# Reading a Helical Interface on a Clathrin Linker Domain, One Candidate at a Time

The surface covered here belongs to the clathrin heavy chain linker core motif domain-containing protein, from a eukaryote. It is built from helices and the loops between them, and it mixes greasy side chains with a scattering of charged ones. The binder is a 67-residue minibinder whose two helices lie against it. Structures and verdicts on binding alike are computed predictions, with no laboratory measurement behind them.

Target sequence: DFFGSLSVEDSLECLRAMLSANIRQNLQICVQVASKYHEQLTTQALTELFESFKSFEGLFYFLGSIVNFSQDPEVHFKYIQAACKTGQIKEVERICRESNCYDPERVKNFLKEAKLTDQLPLIIVCDRFDFVHDLVLYLYRNNLQKY

Starting binder sequence: NLASLRRKVEQLAIFLRMYDRHREEVIEILSELMGISPEEVEEYMEELYEIYLEMVESFAEELARSQ

The two are predicted to dock like this:
Amino acid sequence: DFFGSLSVEDSLECLRAMLSANIRQNLQICVQVASKYHEQLTTQALTELFESFKSFEGLFYFLGSIVNFSQDPEVHFKYIQAACKTGQIKEVERICRESNCYDPERVKNFLKEAKLTDQLPLIIVCDRFDFVHDLVLYLYRNNLQKY
Amino acid sequence: NLASLRRKVEQLAIFLRMYDRHREEVIEILSELMGISPEEVEEYMEELYEIYLEMVESFAEELARSQ
């Protein structure tokens, strides 16, 4: 395995070069390598790499390959962000509903600012963690007035 | 459509459960937002529950048609 034989520094440089040269052609391979070697290369370095190219699709698939096995709140939060930015709303709902590894207030505040067309993720988080004022205010302003 | 109706039912169900768990706080917040008395909020919540039940029936009917 070619990447298994490189140093961490050389592997990250290779991934960076591949994304710089042709992100459209190389993204899938870079995601596969990141997913396979994330423990050696570190999740932080790989996240920063994909973010530096504004590749939220790459970040989504990379973090998606590890989120169900990670307890790191930053992984779960970054996955929510990437899923929102790539329109993967069902995954946002799933993580908001099921994960025990994110900071509820941080995710709530992010979702309030994200201006998603489907606000069910925000409603889920508020209901789950008893953010009563935010839930009541949101629902009143958006739905309850017509009832 | 079925997806839109499902979302509305889910949102009302969530809100009514929040009301059940935090009755006094929800009444206080809505009284302030709507400019009405706590008793009027309770009446509003009763009307909302009836609307919810009607929506559940409508959803069940639409679900049966889509089968």
């Amino acid at each position: 395995d070619f990447f298994g034989s490189l140093s961490v520094e050389d592997s990250l440089e290779c991934l960076r070069a591949m994304l710089s040269a042709n992100i459209r052609q190389n993204l899938q391979i870079c995601v596969q390598v990141a997913s396979k070697y994330h423990e050696q290369l570190t999740t932080q370095a790989l996240t920063e790499l994909f973010e530096s190219f504004k590749s939220f699709e790459g970040l989504f698939y990379f973090l998606g390959s590890i989120v169900n096995f990670s307890q790191d709140p930053e992984v779960h939060f970054k996955y929510i962000q990437a899923a929102c930015k790539t329109g993967q709303i069902k995954e946002v709902e799933r993580i908001c509903r099921e994960s025990n590894c994110y900071d509820p207030e941080r995710v709530k505040n992010f979702l309030k600012e994200a201006k998603l067309t489907d606000q069910l993720p925000l409603i889920i988080v508020c209901d789950r963690f008893d953010f009563v004022h935010d839930l009541v205010l949101y629902l009143y302003r958006n739905n309850l007035q017509k009832y | 459509n079925l997806a839109s109706l499902r979302r509305k039912v889910e949102q009302l169900a969530i809100f009514l459960r929040m009301y059940d768990r935090h009755r006094e706080e929800v009444i206080e917040i809505l009284s302030e937002l709507m400019g009405i008395s706590p008793e009027e909020v309770e009446e509003y919540m009763e009307e909302l529950y009836e609307i919810y039940l009607e929506m559940v029936e409508s959803f069940a009917e639409e679900l049966a048609r889509s089968q």

The target offers a nonpolar strip, including Ile123, Val132, Leu135, Val136, Leu139 and Tyr140, beside the acidic residues Glu93, Asp118, Asp127 and Asp130. In the starting model, binder helix 1 did most of the work: Ile14, Phe15, Met18, Val26, Ile29 and Leu30 lay on the strip, while Arg7, Arg17 and Arg21 formed salt bridges with the acids. Helix 2 added Tyr44, Leu48, Ile51 and Met55 near the target's Leu144 and Tyr147. Each candidate below changed the running best, which at first was this starting design.

## 1. M18K, R21P, L30Y

All three changes fell in helix 1. Met18 packed against the target's Val132 and Leu135, Arg21 formed salt bridges with Asp127 and Asp130, and Leu30 rested on Val136 and Tyr140.

Together they were predicted to be severely harmful, so the starting design stayed the running best. Lys18 took up salt bridges with Asp127 and Asp130, and Tyr30 added Leu144, but Pro21 held nothing steadily. A likely factor is proline itself, which lacks arginine's charge and fits poorly in the middle of a helix.

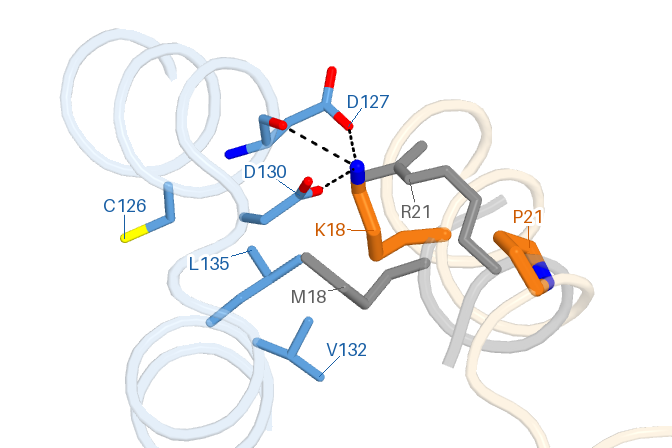
Binder change M18K with R21P, old side chains gray and new ones orange, beside target residues Asp127, Asp130, Val132 and Leu135 in blue. These views use one predicted model apiece and draw its polar contacts as dashes; the description keeps to bonds found in a majority of the models.

## 2. A3D, Q11E, L48Q

Ala3 and Gln11 sat in helix 1, Leu48 in helix 2. Ala3 had no steady contact, Gln11 lay on the target's Ile123, and Leu48 packed on Leu144 and Tyr147.

This candidate scored above the starting design, and all three changes were carried forward. Glu11 kept Ile123 and gained a hydrogen bond to Asn143, which may have helped. Asp3 still touched nothing steadily, and Gln48 only grazed Leu144. Because helix 2 lost contacts overall, the contacts do not fully explain the gain.

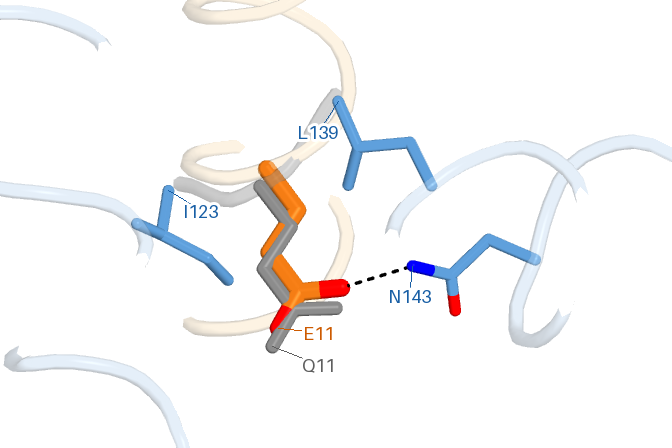
Binder change Q11E beside target residues Ile123, Leu139 and Asn143.

## 3. K8Y, E11Q, M18K, Y44F

Lys8 had no steady contact. Glu11 touched Ile123 and Asn143, Met18 packed on Val132 and Leu135, and Tyr44, in helix 2, lay on Leu144.

Computed binding went down, and the running best was kept. Gln11 retained the hydrogen bond to Asn143, Tyr8 reached Leu144, and Phe44 moved to Tyr140. Lys18 again bridged Asp127 and Asp130 but lost its packing on Val132. Putting a charge where a nonpolar side chain had been may have cost more than the bridges returned, though four changes came together.

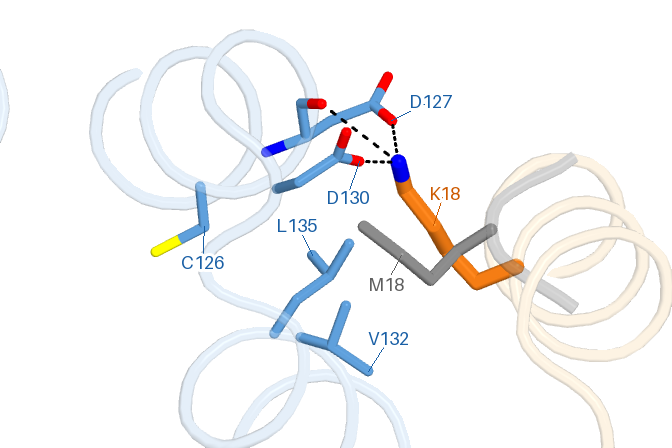
Binder change M18K beside target residues Asp127, Asp130, Val132 and Leu135.

## 4. R7Q, E11Y, L33Y, Q48A

Arg7 held a salt bridge with the target's Asp118 and packed on Leu120. Glu11 contacted Ile123 and Asn143, Leu33 covered Leu137 and Tyr140, and Gln48 merely brushed Leu144.

The set was predicted to impair binding, and none of it was kept. Tyr11 spread over Gln119, Ile123 and Leu139 but gave up the hydrogen bond to Asn143. Tyr33 kept its contacts and added Arg141, while Gln7 and Ala48 had no steady partner. The loss of positive charge opposite Asp118 is one plausible reason.

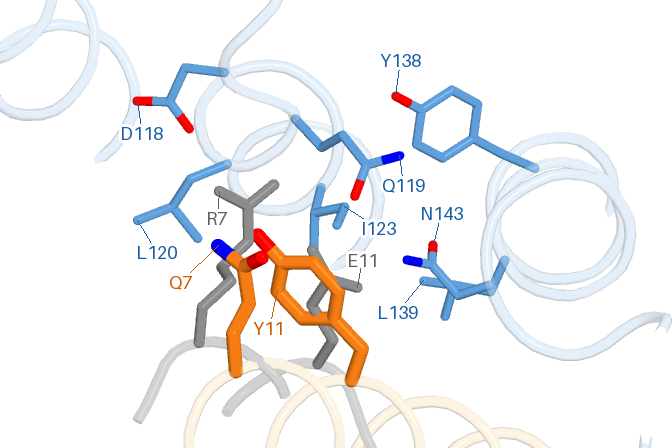
Binder changes E11Y and R7Q beside target residues Asp118, Leu120, Ile123 and Asn143.

## 5. R7A, K8F, E10L, E25Y

Along helix 1, Arg7 paired with Asp118, Glu10 formed a salt bridge with the target's Arg97, and Glu25 packed on Val132. Lys8 was free of steady contact.

A large predicted loss followed, leaving the running best unchanged. Phe8 found Asn143 and Tyr147, and Tyr25 stayed on Val132, but Ala7 touched nothing steadily and Leu10 only skimmed Leu120. Neither replacement can form a salt bridge, so two charge pairs vanished at once, which probably contributed.

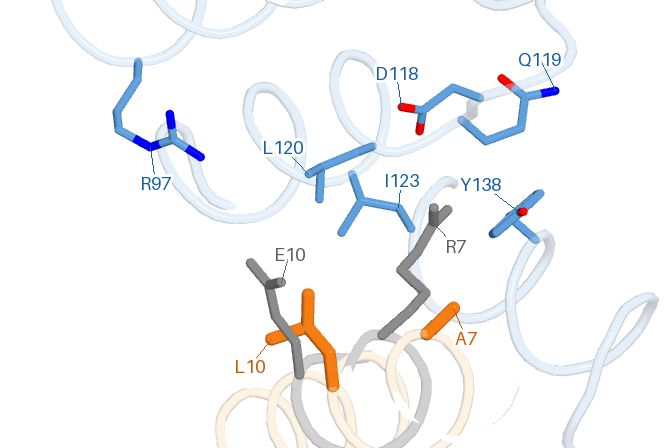
Binder changes R7A and E10L beside target residues Arg97, Asp118 and Leu120.

## 6. A13E, H22Y, E61S

His22, in helix 1, hydrogen-bonded to the target's Asp130 and packed on Asp130 and Val132. Ala13, also in helix 1, and Glu61, in helix 2, had no steady contacts.

The candidate was predicted to improve binding and became the running best, with all three changes. Tyr22 reproduced the contacts of His22, while positions 13 and 61 stayed free. Elsewhere, Arg7 gained a salt bridge with Glu93, but Arg21 lost its bridge to Asp127. Tyrosine's larger ring may cover Val132 better, though the listed contacts do not settle the matter.

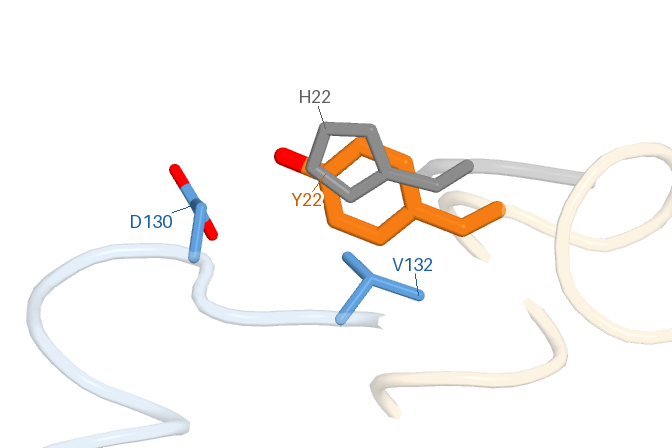
Binder change H22Y beside target residues Asp130 and Val132.

## 7. Y44I, M45A, Y52G

These changes all lay in helix 2. Tyr44 packed on the target's Leu144 and Tyr147, Met45 lightly touched Leu139 and Leu144, and Tyr52 rested on Leu139.

Computed binding dropped sharply, and the changes were discarded. None of the three new residues kept a steady contact. All are smaller than what they replaced, so lost coverage by helix 2 is the likely reason.

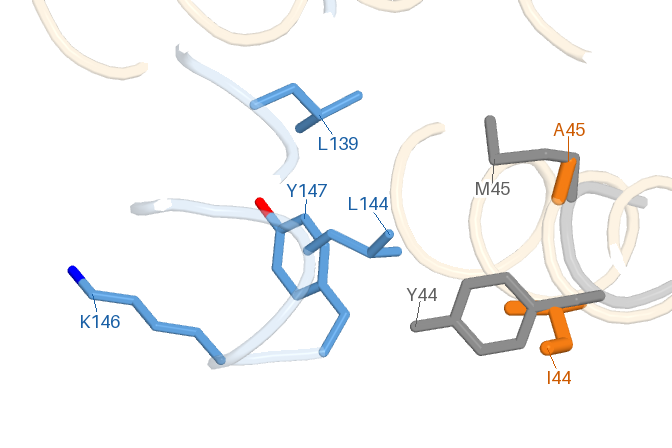
Binder changes Y44I and M45A beside target residues Leu139, Leu144 and Tyr147.

## 8. I14A, Y22R, V26N, L30M

Ile14 packed on the target's Ile123, Ile124, Asp127 and Leu135. Tyr22 held Asp130 and Val132, Val26 lay on Val136, and Leu30 covered Val136 and Tyr140.

The candidate scored far below the running best, which stood. The prediction did not settle on a placement, so no new contacts can be read. Alanine is much smaller than isoleucine and asparagine is polar where valine is not; either could have weakened the nonpolar contact.

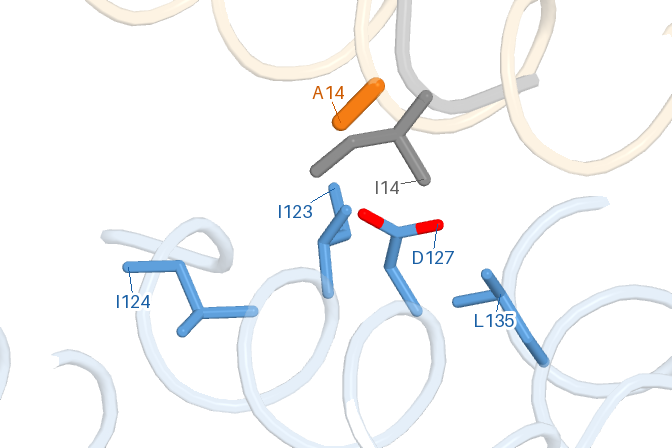
Binder change I14A beside target residues Ile123, Ile124, Asp127 and Leu135.

## 9. E11P, F15D, E25V, L30E

Glu11 touched Ile123 and Asn143, Phe15 packed on the target's Tyr138 and Leu139, Glu25 on Val132, and Leu30 on Val136 and Tyr140.

This was predicted to be very harmful, and nothing was carried forward. Again the model gave no dependable placement from which to read contacts. Asp15 and Glu30 would put negative charges where nonpolar side chains had packed, a probable part of the trouble.

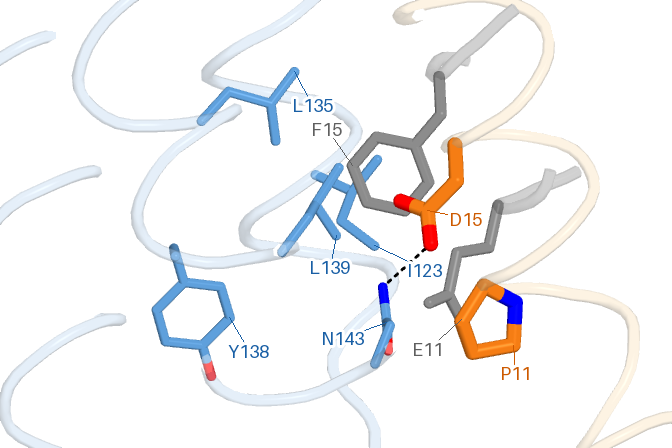
Binder changes F15D and E11P beside target residues Ile123, Tyr138, Leu139 and Asn143.

## 10. L5S, F15L, Y19F, E43R

Phe15 packed on the target's Tyr138 and Leu139. Leu5 and Tyr19, also in helix 1, and Glu43, in helix 2, had no steady contacts.

A predicted gain made this the running best, with all four changes included. Leu15 kept Leu139 but released Tyr138, which Glu11 now contacted and hydrogen-bonded instead of Asn143. Phe19 packed on Leu139, and positions 5 and 43 remained free. Phenylalanine, lacking tyrosine's hydroxyl, may suit that nonpolar neighbor, but the gain belongs to the set.

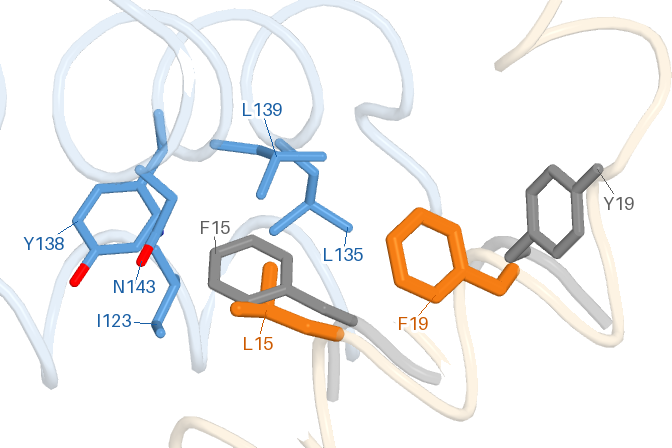
Binder changes F15L and Y19F beside target residues Tyr138 and Leu139.

## 11. V9I, F59L, L63S

Val9, in helix 1, and Phe59 and Leu63, in helix 2, had no steady target contacts.

The changes were predicted to be harmless, with binding about level, and the running best was retained without them. The new residues also stayed clear of the target, which fits the flat result.

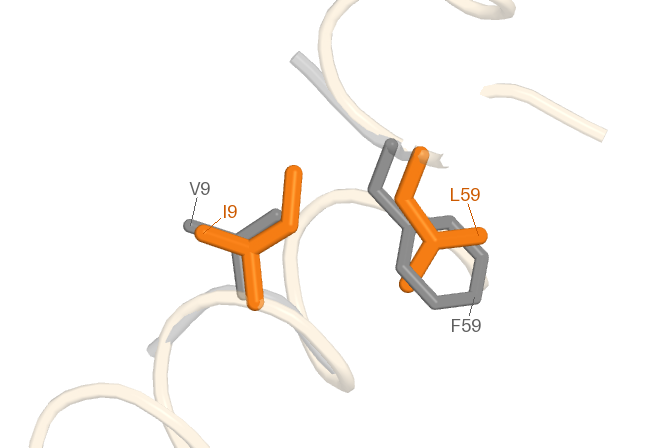
Binder changes V9I and F59L, with no target residue close enough to be drawn.

## 12. E11A, I14L, R17N

Glu11 packed on Ile123 and Tyr138 and hydrogen-bonded to the latter. Ile14 lay on Ile123, Ile124 and Asp127, and Arg17 formed a salt bridge with the target's Asp127.

Predicted binding fell heavily, so the running best held. No reliable placement emerged. Uncharged asparagine cannot replace arginine's salt bridge, a likely contributor, but the share owed to I14L or E11A is unknown.

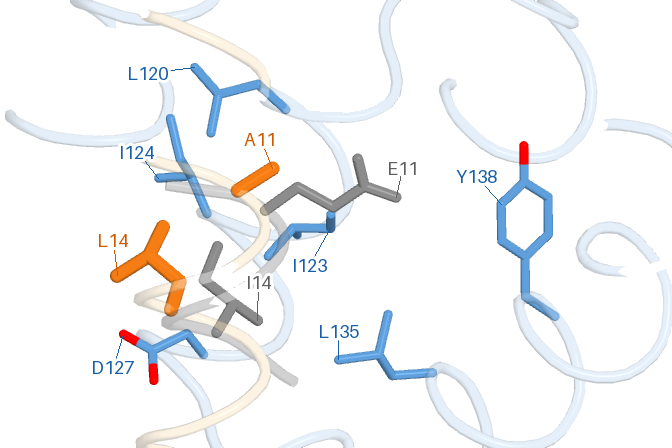
Binder changes I14L and E11A beside target residues Ile123, Ile124, Asp127 and Tyr138.

## 13. I14K, V26N, L30Q

Ile14 packed on Ile123, Ile124 and Asp127, while Val26 and Leu30 both rested on the target's Val136.

The outcome was a large predicted loss, and the running best did not change. The binder shifted on the surface. Lys14 kept its neighbors and added a salt bridge with Asp127; Asn26 and Gln30 hydrogen-bonded to His133. These polar gains apparently did not repay the cost of placing polar groups along a nonpolar strip.

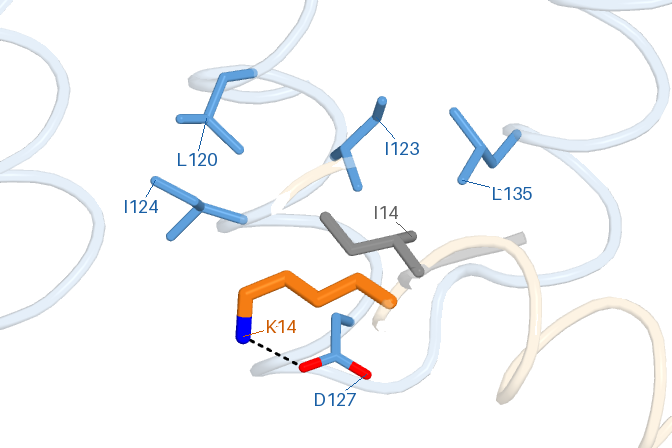
Binder change I14K beside target residues Ile123, Ile124, Asp127 and Leu135.

## 14. R7Q, E10S, R17Q

Arg7 bridged the target's Glu93 and Asp118, Glu10 bridged Arg97, and Arg17 bridged Asp127.

Binding was predicted to be badly impaired, and all three charged residues were retained in the running best. Gln7 hydrogen-bonded to Asp118 and Ser10 still met Leu120, but Gln17 had no steady contact. Arg21 picked up Asp127 in partial compensation. Losing the charge of three salt-bridging residues is the simplest explanation.

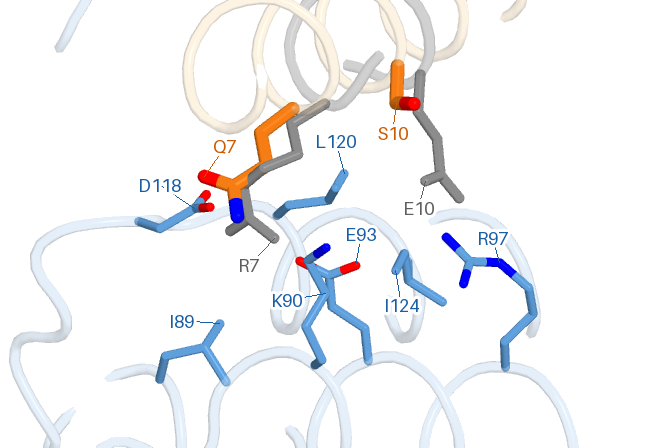
Binder changes R7Q and E10S beside target residues Glu93, Arg97, Asp118 and Leu120.

## 15. D3Q, M18Y, Q48I

By now Asp3 formed a salt bridge with the target's Lys90. Met18 packed on Leu135 and Val136, and Gln48 barely met Leu144.

The candidate scored below the running best and was set aside. Tyr18 hydrogen-bonded to Asp127 and Asp130, and Ile48 packed on Tyr147, yet Gln3 lost Lys90, and the bridges from Arg7 to Glu93 and Glu10 to Arg97 disappeared. That loss of charge pairing may outweigh the new contacts.

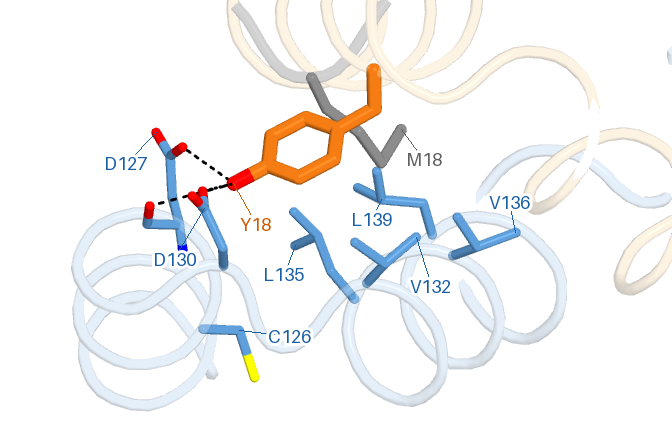
Binder change M18Y beside target residues Asp127, Asp130, Leu135 and Val136.

## 16. R7K, I14R, I29H

Arg7 bridged Glu93 and Asp118, Ile14 packed on Ile123, Ile124 and Asp127, and Ile29 lay on the target's His133 and Val136.

Computed binding went far down, and the running best survived intact. No trustworthy placement was available. Lys7 preserves the positive charge, so suspicion falls more naturally on Arg14 and His29, which put polar groups in place of nonpolar ones; the test cannot separate them.

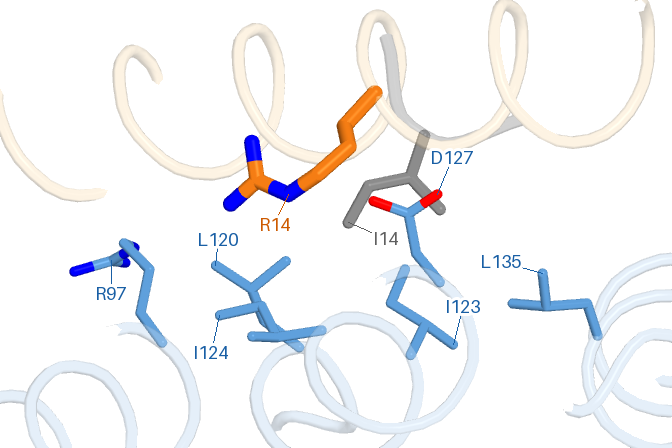
Binder change I14R, laid onto the earlier design's pose, beside target residues Ile123, Ile124, Asp127 and Leu135.

## What this target wants from a binder

The overall best was the design from candidate 10, predicted to bind far better than the start.

Final binder sequence: NLDSSRRKVEELEILLRMFDRYREEVIEILSELMGISPEEVERYMEEQYEIYLEMVESFASELARSQ

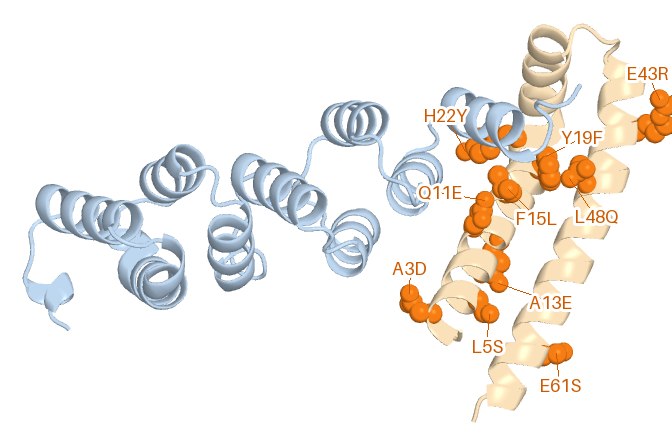
The whole final complex, target pale blue and binder pale orange, with side chains that differ from the start as orange spheres.

The predictions favor a nonpolar ridge on helix 1. Positions 14, 26, 29 and 30 met Ile123, Ile124, His133 and Val136 through isoleucine, valine or leucine, and every candidate that altered any of them fared far worse, though always with other changes. Met18 also seems best left nonpolar: lysine and tyrosine both gained polar contacts there, yet their candidates lost ground. Leucine at 15 and phenylalanine at 19 suited Leu139 in the best design.

Around that ridge, charge should match charge. Arg7 and Arg17 faced acids, while Asp3 and Glu10 faced Lys90 and Arg97; candidates that removed these charges all scored lower. Glu11 appears useful beside Ile123, Tyr138 and Asn143, and tyrosine at 22 served Asp130 and Val132. On helix 2, Tyr44 and Tyr52 look worth keeping as broad aromatic contacts.

What to avoid, then, is proline within helix 1, polar or charged groups on the ridge, and small residues where helix 2 needs reach. Positions without target contact, such as 9, 59 and 63, tolerated change. Since most changes arrived in groups, these remain tendencies in the predictions, not proven rules for single residues.